A tryptophan stands out in the site considered here on mouse interleukin-1 alpha, a surface built from β-strands and their neighbouring loops. A 67-residue minibinder was mutated against this target, with each candidate made from the best design so far, the incumbent. All structures and effects on binding described here came from a prediction model, not from laboratory measurement.

Target sequence: SAPYTYQSDLRYKLMKLVRQKFVMNDSLNQTIYQDVDKHYLSTTWLNDLQQEVKFDMYAYSSGGDDSKYPVTLKISDSQLFVSAQGEDQPVLLKELPETPKLITGSETDLIFFWKSINSKNYFTSAAYPELFIATKEQSRVHLARGLPSMTDFQIS

Starting binder: MKRYVLTKEDKEILKNASDEESSPIIKVMRDFLNMLDQPSNGDIVAEFDDDEEYEEFVRFLEKKKKQ

A model of the two together, with the target as the first chain:
Amino acid sequence: SAPYTYQSDLRYKLMKLVRQKFVMNDSLNQTIYQDVDKHYLSTTWLNDLQQEVKFDMYAYSSGGDDSKYPVTLKISDSQLFVSAQGEDQPVLLKELPETPKLITGSETDLIFFWKSINSKNYFTSAAYPELFIATKEQSRVHLARGLPSMTDFQIS
Amino acid sequence: MKRYVLTKEDKEILKNASDEESSPIIKVMRDFLNMLDQPSNGDIVAEFDDDEEYEEFVRFLEKKKKQ
Repeated sequence: SAPYTYQSDLRYKLMKLVRQKFVMNDSLNQTIYQDVDKHYLSTTWLNDLQQEVKFDMYAYSSGGDDSKYPVTLKISDSQLFVSAQGEDQPVLLKELPETPKLITGSETDLIFFWKSINSKNYFTSAAYPELFIATKEQSRVHLARGLPSMTDFQIS
Repeated sequence: MKRYVLTKEDKEILKNASDEESSPIIKVMRDFLNMLDQPSNGDIVAEFDDDEEYEEFVRFLEKKKKQ
């Protein structure tokens, strides 16, 4: 057999750095839980640990310039990944057979750029630049540019 | 697939890794850990699909723990 390596789109094979079973709370101190429609995430001032979702974070490398830190976000103990859908659209939970090893093209909706500033955490969408994972009072988690939606989270 | 749960010592080693001593895998993990402004409550787990990358990662940590 002939070993052949394709090099035109060089990528690091990044070992996944996974932060697991963490909670995200918005700046209104709301809890994120899975909506009645299990494809969406919602927020409320409900302190019920049975309804609170926990997340796993997987780190990716773009092989490019790197003021940005690409991640995917998955609901812990599931294969449901957070997917950007567009401005003012709720994020969608997409079920995947496994954590993607390579994300390109149409799967870019799964990539968010994580940034941590002064203990606040922000997630911008790779598919929809300038848009953040965001919340409002007792709303579905969605994408927005900023106010009136809140875009900063505490991770714990 | 191999999983490695980072200890506090592992995190400190990785955060302080120099460019001269570090493979690309170590540099990415260093940069990820240094982006965290505050200690977090969640576990940080590295997952490896490639046994050679896993062994390189473990050897780096073991070497540093002996220094």

## Candidate 1: D49Q

D49Q removed a negative charge from a binder loop. The starting design had no reliable placement on the target, so the aspartate had no contacts to describe. The prediction stayed equally poor, and the starting design remained the incumbent. The glutamine version could not be placed with confidence either.

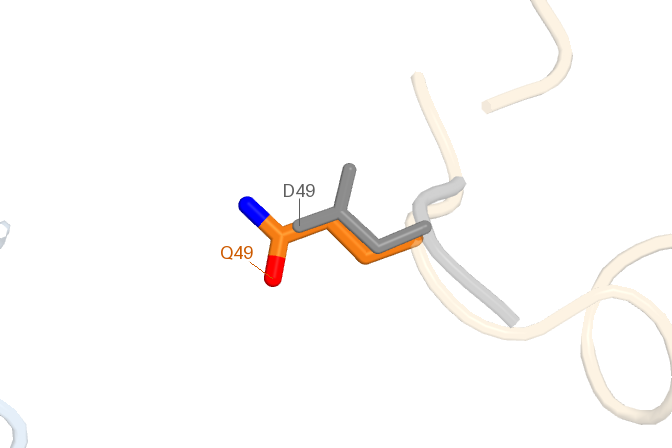
D49Q with the old binder laid onto the new pose, the old side chain gray and the new one orange; target residues, blue in close-ups, are too distant to appear. These views use one predicted model apiece and draw its polar contacts as dashes; the discussion ignores those that don't recur across predictions.

## Candidate 2: K11M

K11M exchanged a charged lysine in the binder's first helix for a hydrophobic methionine, again with no trustworthy earlier contacts. Predicted affinity increased greatly, and this became the incumbent.

The binder now had a defined pose, with its second helix against the target's L17 and W114 and its second strand paired with the target's backbone. M11 itself made no consistent target contact, so the contacts did not explain the gain. It may have helped organize the binder's own fold.

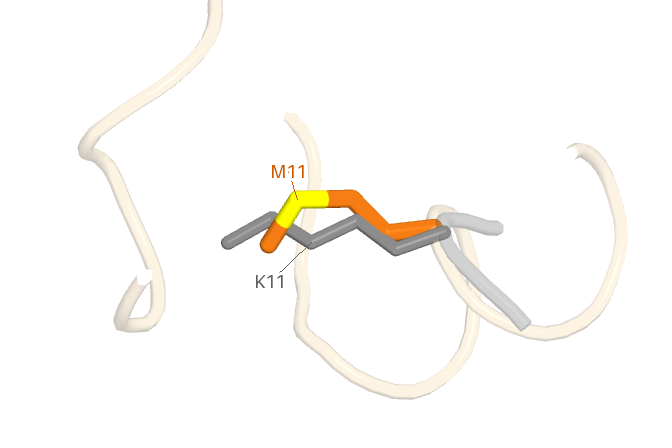
K11M, with no target residue near enough to be drawn.

## Candidate 3: I25A and D43N

I25A shortened a second-helix side chain that rested against the target's K16. D43N neutralized a loop residue whose backbone hydrogen-bonded to that of the target's Q20. The pair came out far behind in the prediction and was dropped. No reliable pose remained. Lost packing, an altered loop or both could have been responsible.

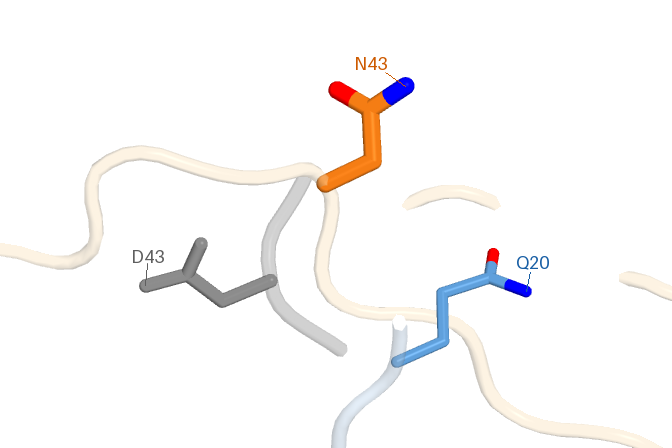
D43N beside the target's Q20.

## Candidate 4: M35Q, V45M and D49Q

M35Q made a second-helix residue polar where it lay against the target's Y69 and W114. V45M replaced a second-strand valine that touched the target's Q20 and shared a backbone hydrogen bond with its V18. D49Q removed the charge from what was now a salt bridge to the target's K101.

Predicted binding was much weaker, and the incumbent stayed. The binder no longer settled convincingly on the target. Aromatic packing, strand pairing and charge pairing could all have suffered, so no single mutation could be blamed.

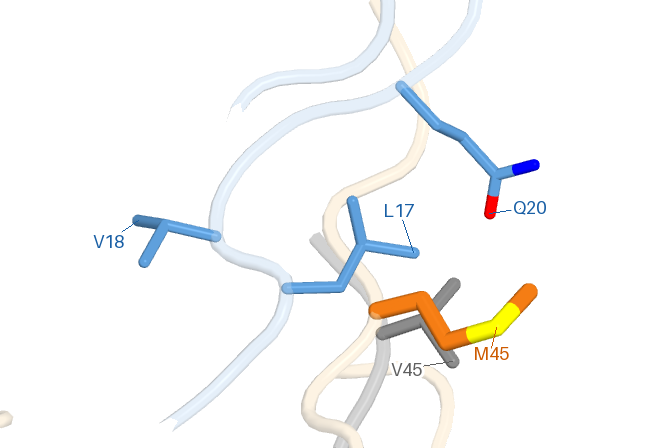
V45M with the target's L17, V18 and Q20.

## Candidate 5: D43S

D43S put a small neutral side chain on the loop residue that paired with the target's Q20 backbone. It was predicted to impair binding severely and was not kept.

The pose again became uncertain. Serine has the same backbone groups as aspartate, so the side chain probably mattered indirectly, through its charge or by shaping the loop. That would also fit the earlier result involving D43N.

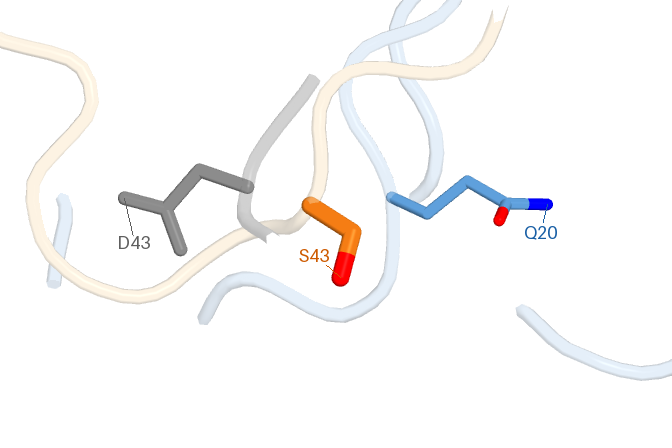
D43S next to the target's Q20.

## Candidate 6: M35N

M35N placed a short amide in the second helix, where methionine had leaned on the target's Y69 and W114. This candidate was far inferior by the score, so methionine stayed.

N35 still touched Y69 and hydrogen-bonded to the W114 backbone. Elsewhere, contacts formed with the target's V71 and S116, but the binder's M29 left K16 and L17, and its D37 lost a hydrogen bond to S119. The new polar bonds apparently could not replace a long nonpolar side chain against aromatic rings. Asparagine is also a poor helix former.

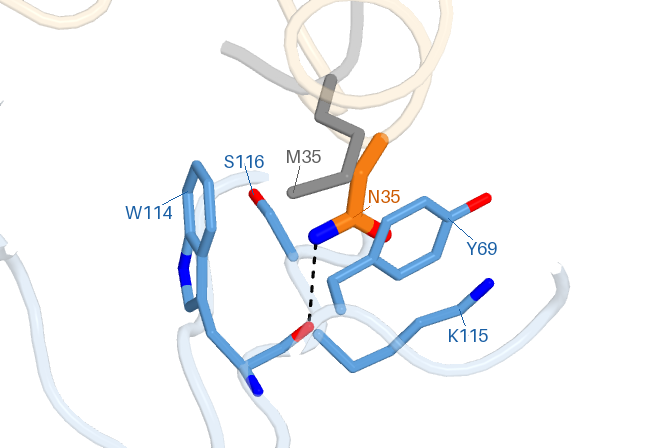
M35N among the target's Y69, W114, K115 and S116.

## Candidate 7: F32L

F32L removed a second-helix aromatic ring that nestled against the target's L17, A59 and W114. Predicted affinity decreased sharply, and the mutation was discarded.

Leucine touched the target's M15 and L17 but no longer reached A59 or W114, and the binder's M35 also came away from W114. Fresh contacts from the following binder loop did not compensate. The larger, flat ring was probably needed to fill this hydrophobic patch.

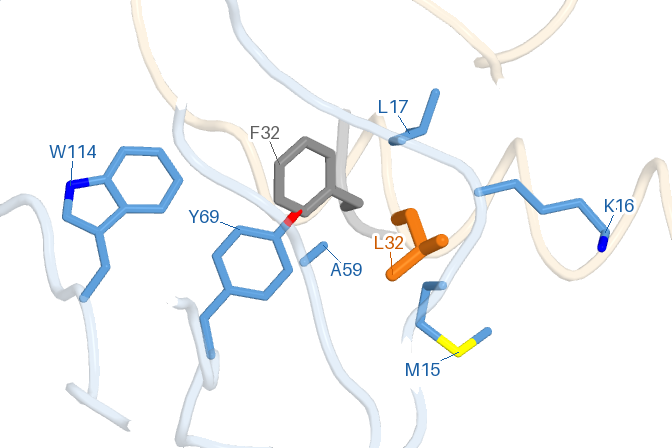
F32L with the target's M15, K16, L17, A59, Y69 and W114.

## Candidate 8: T7S, L36M and D51E

L36M changed a loop leucine that touched the target's W114. T7S, in an earlier loop, and D51E, in the third helix, changed residues with no persistent target contact. The prediction was essentially level, and the incumbent was retained.

M36 reached the target's R19 as well as W114, and the binder's F32 gained V71. However, hydrogen bonds to the target's Q20 and S119 disappeared, as did contact between the binder's I44 and the target's L17. Gains and losses may have cancelled.

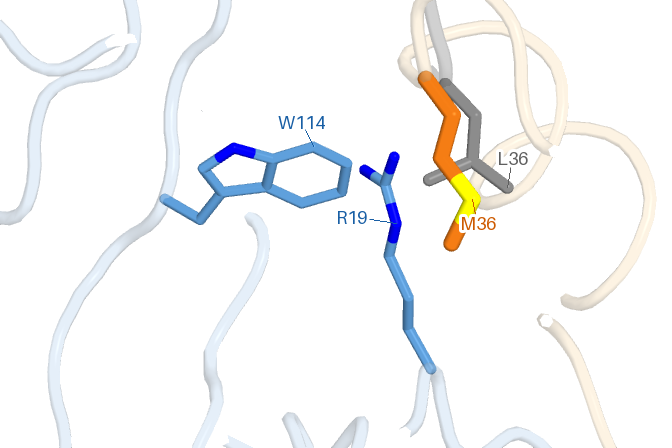
L36M beside the target's R19 and W114.

## Candidate 9: L36M

L36M was next made alone, replacing the same leucine against the target's W114. It came out ahead in the prediction and joined K11M in the incumbent.

M36 again spanned R19 and W114, and F32 again reached the target's V71, this time without losses elsewhere. Methionine's longer, flexible chain likely suited the space between the tryptophan and the arginine. The comparison suggested that T7S, D51E or their combination had offset this benefit.

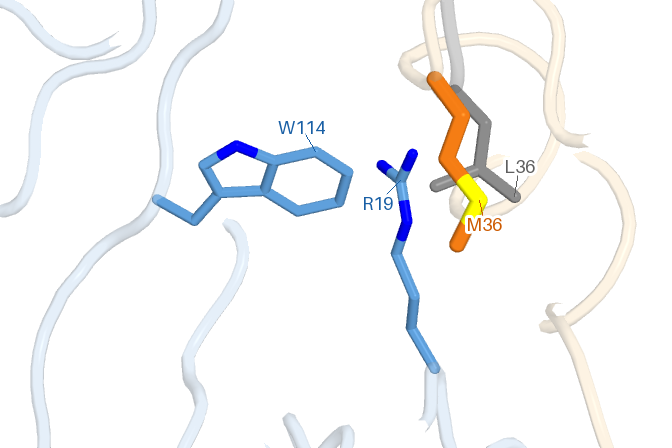
L36M and the target's R19 and W114.

## Candidate 10: M1L, T7S and L14I

M1L at the binder's N-terminus, T7S in a loop and L14I in the first helix were conservative changes at positions without lasting target contact. Predicted binding was stronger, and all three were carried forward.

The new residues did not engage the target either, and the unchanged contacts offered no explanation. An effect within the binder was plausible, but none of the mutations could be credited individually.

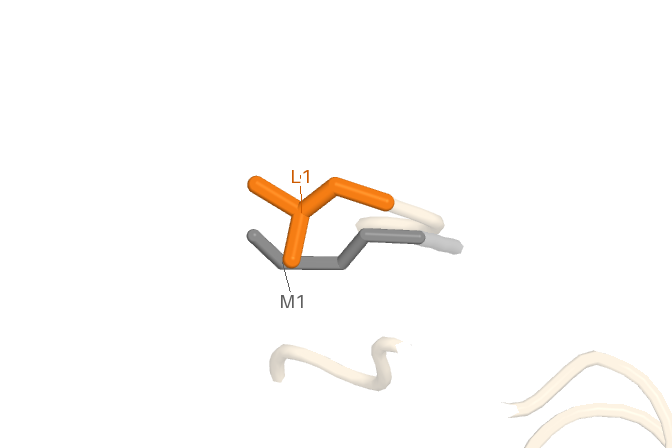
M1L, with no target residue within drawing distance.

## Candidate 11: I25T

I25T substituted a smaller, polar residue for the second-helix isoleucine lying against the target's K16. Predicted affinity decreased, and the incumbent held.

Threonine kept the K16 contact, but the binder's F32 lost its packing with the target's L17, P70 and V71. In this sequence, the change may have shifted the helix enough to seat the phenylalanine less well.

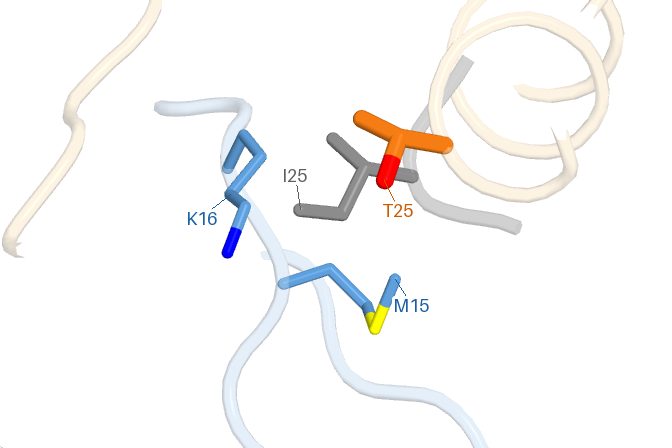
I25T near the target's M15 and K16.

## Candidate 12: I44D

I44D introduced a negative charge in the second strand, where isoleucine had touched the target's L17 and R19. The result was inferior by the score and was set aside.

D44 formed a salt bridge with R19 but gave up L17. The binder's M36 and Q38 picked up contacts, while its M29, F32 and D37 lost the target's L17, V71 and S119, respectively. The charge pair was probably worth less than a hydrophobic, β-branched residue suited to both the strand and the neighbouring leucine.

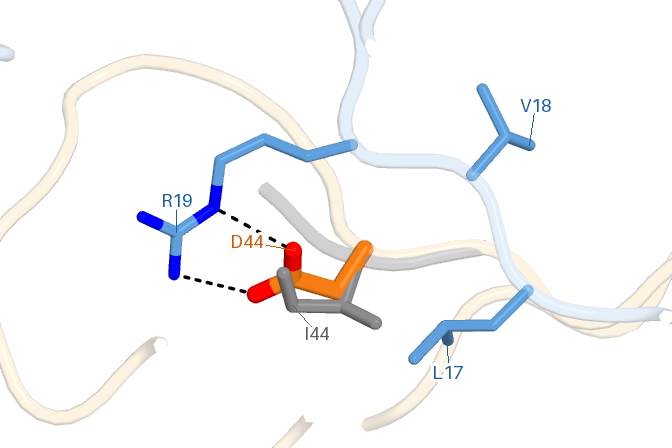
I44D alongside the target's L17, V18 and R19.

## Candidate 13: I25T and N41E

I25T, at the helix position touching the target's K16, was combined with N41E, at a loop position with no regular target contact. Together they were predicted to improve binding, and both entered the incumbent.

T25 still touched K16, and F32 kept its packing, although the binder's L33 lost the target's L17. Since I25T alone had fallen behind on the same background, N41E made the difference, at least alongside threonine. E41 had no stable target contact to explain this. An effect on loop shape or longer-range electrostatics was possible.

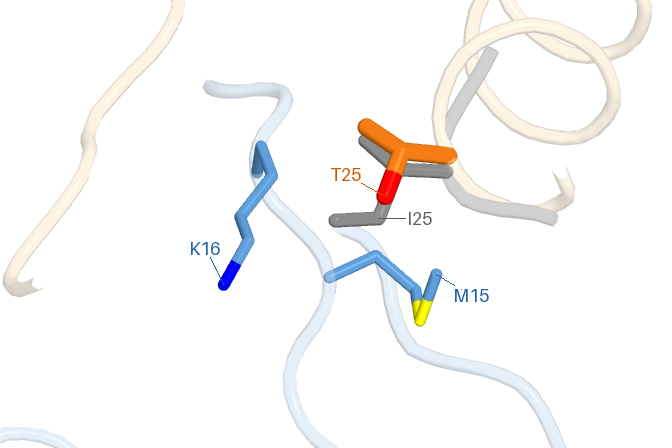
I25T with the target's M15 and K16.

## Candidate 14: D37H and F48Y

D37H replaced a loop aspartate that hydrogen-bonded to the target's S119, and F48Y added a hydroxyl to a second-strand ring resting on the target's K16. Predicted binding was about the same, so neither was adopted.

H37 kept the hydrogen bond and also lay against S119, while Y48 stayed on K16. Contacts were added with the target's L17 and S116, but the binder's D31 came near the like-charged target residue D66. Both mutations seemed tolerated because they preserved the original interactions.

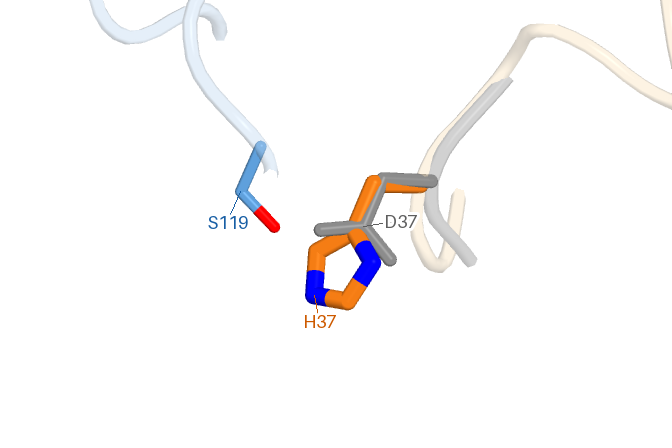
D37H beside the target's S119.

## The final design and what the target favored

The best design overall was candidate 13, which carried M1L, T7S, K11M, L14I, I25T, L36M and N41E. It had a confidently modelled interface and finished far ahead of the start in the prediction.

Final binder: LKRYVLSKEDMEIIKNASDEESSPTIKVMRDFLNMMDQPSEGDIVAEFDDDEEYEEFVRFLEKKKKQ

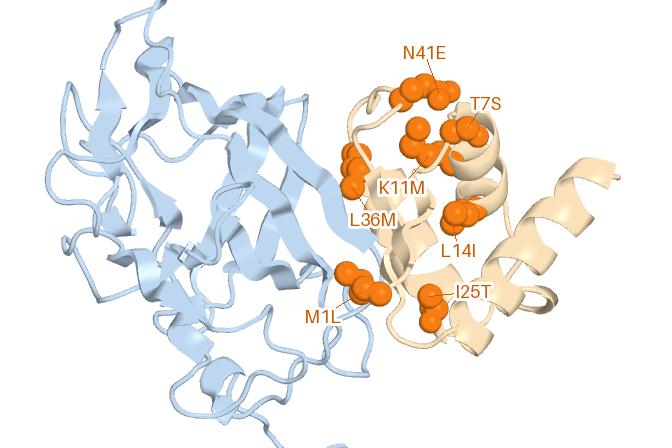
The whole final complex, with the target pale blue, the binder pale orange and side chains that differ from the start as orange spheres.

The predictions favored large nonpolar side chains over the target's patch of L17, A59, Y69, P70, V71 and W114. That meant an aromatic ring at binder position 32, methionines at 35 and 36, and a hydrophobic residue at 44. Beside this patch, the backbones of the binder's D43, V45 and E47 paired with the target's Q20, V18 and K16, and aspartate was preferred at 43. The binder's acidic D49 and E53 formed salt bridges with the target's K101 and K16, though their separate contributions were not established.

The changes to avoid, by these predictions, were shrinking F32, replacing D43 with a neutral residue, and trading nonpolar packing at 35 or 44 for a hydrogen bond or salt bridge. Threonine at 25 was favored only together with E41. That result and the large predicted gain from K11M showed that binder positions outside the direct interface also deserved attention.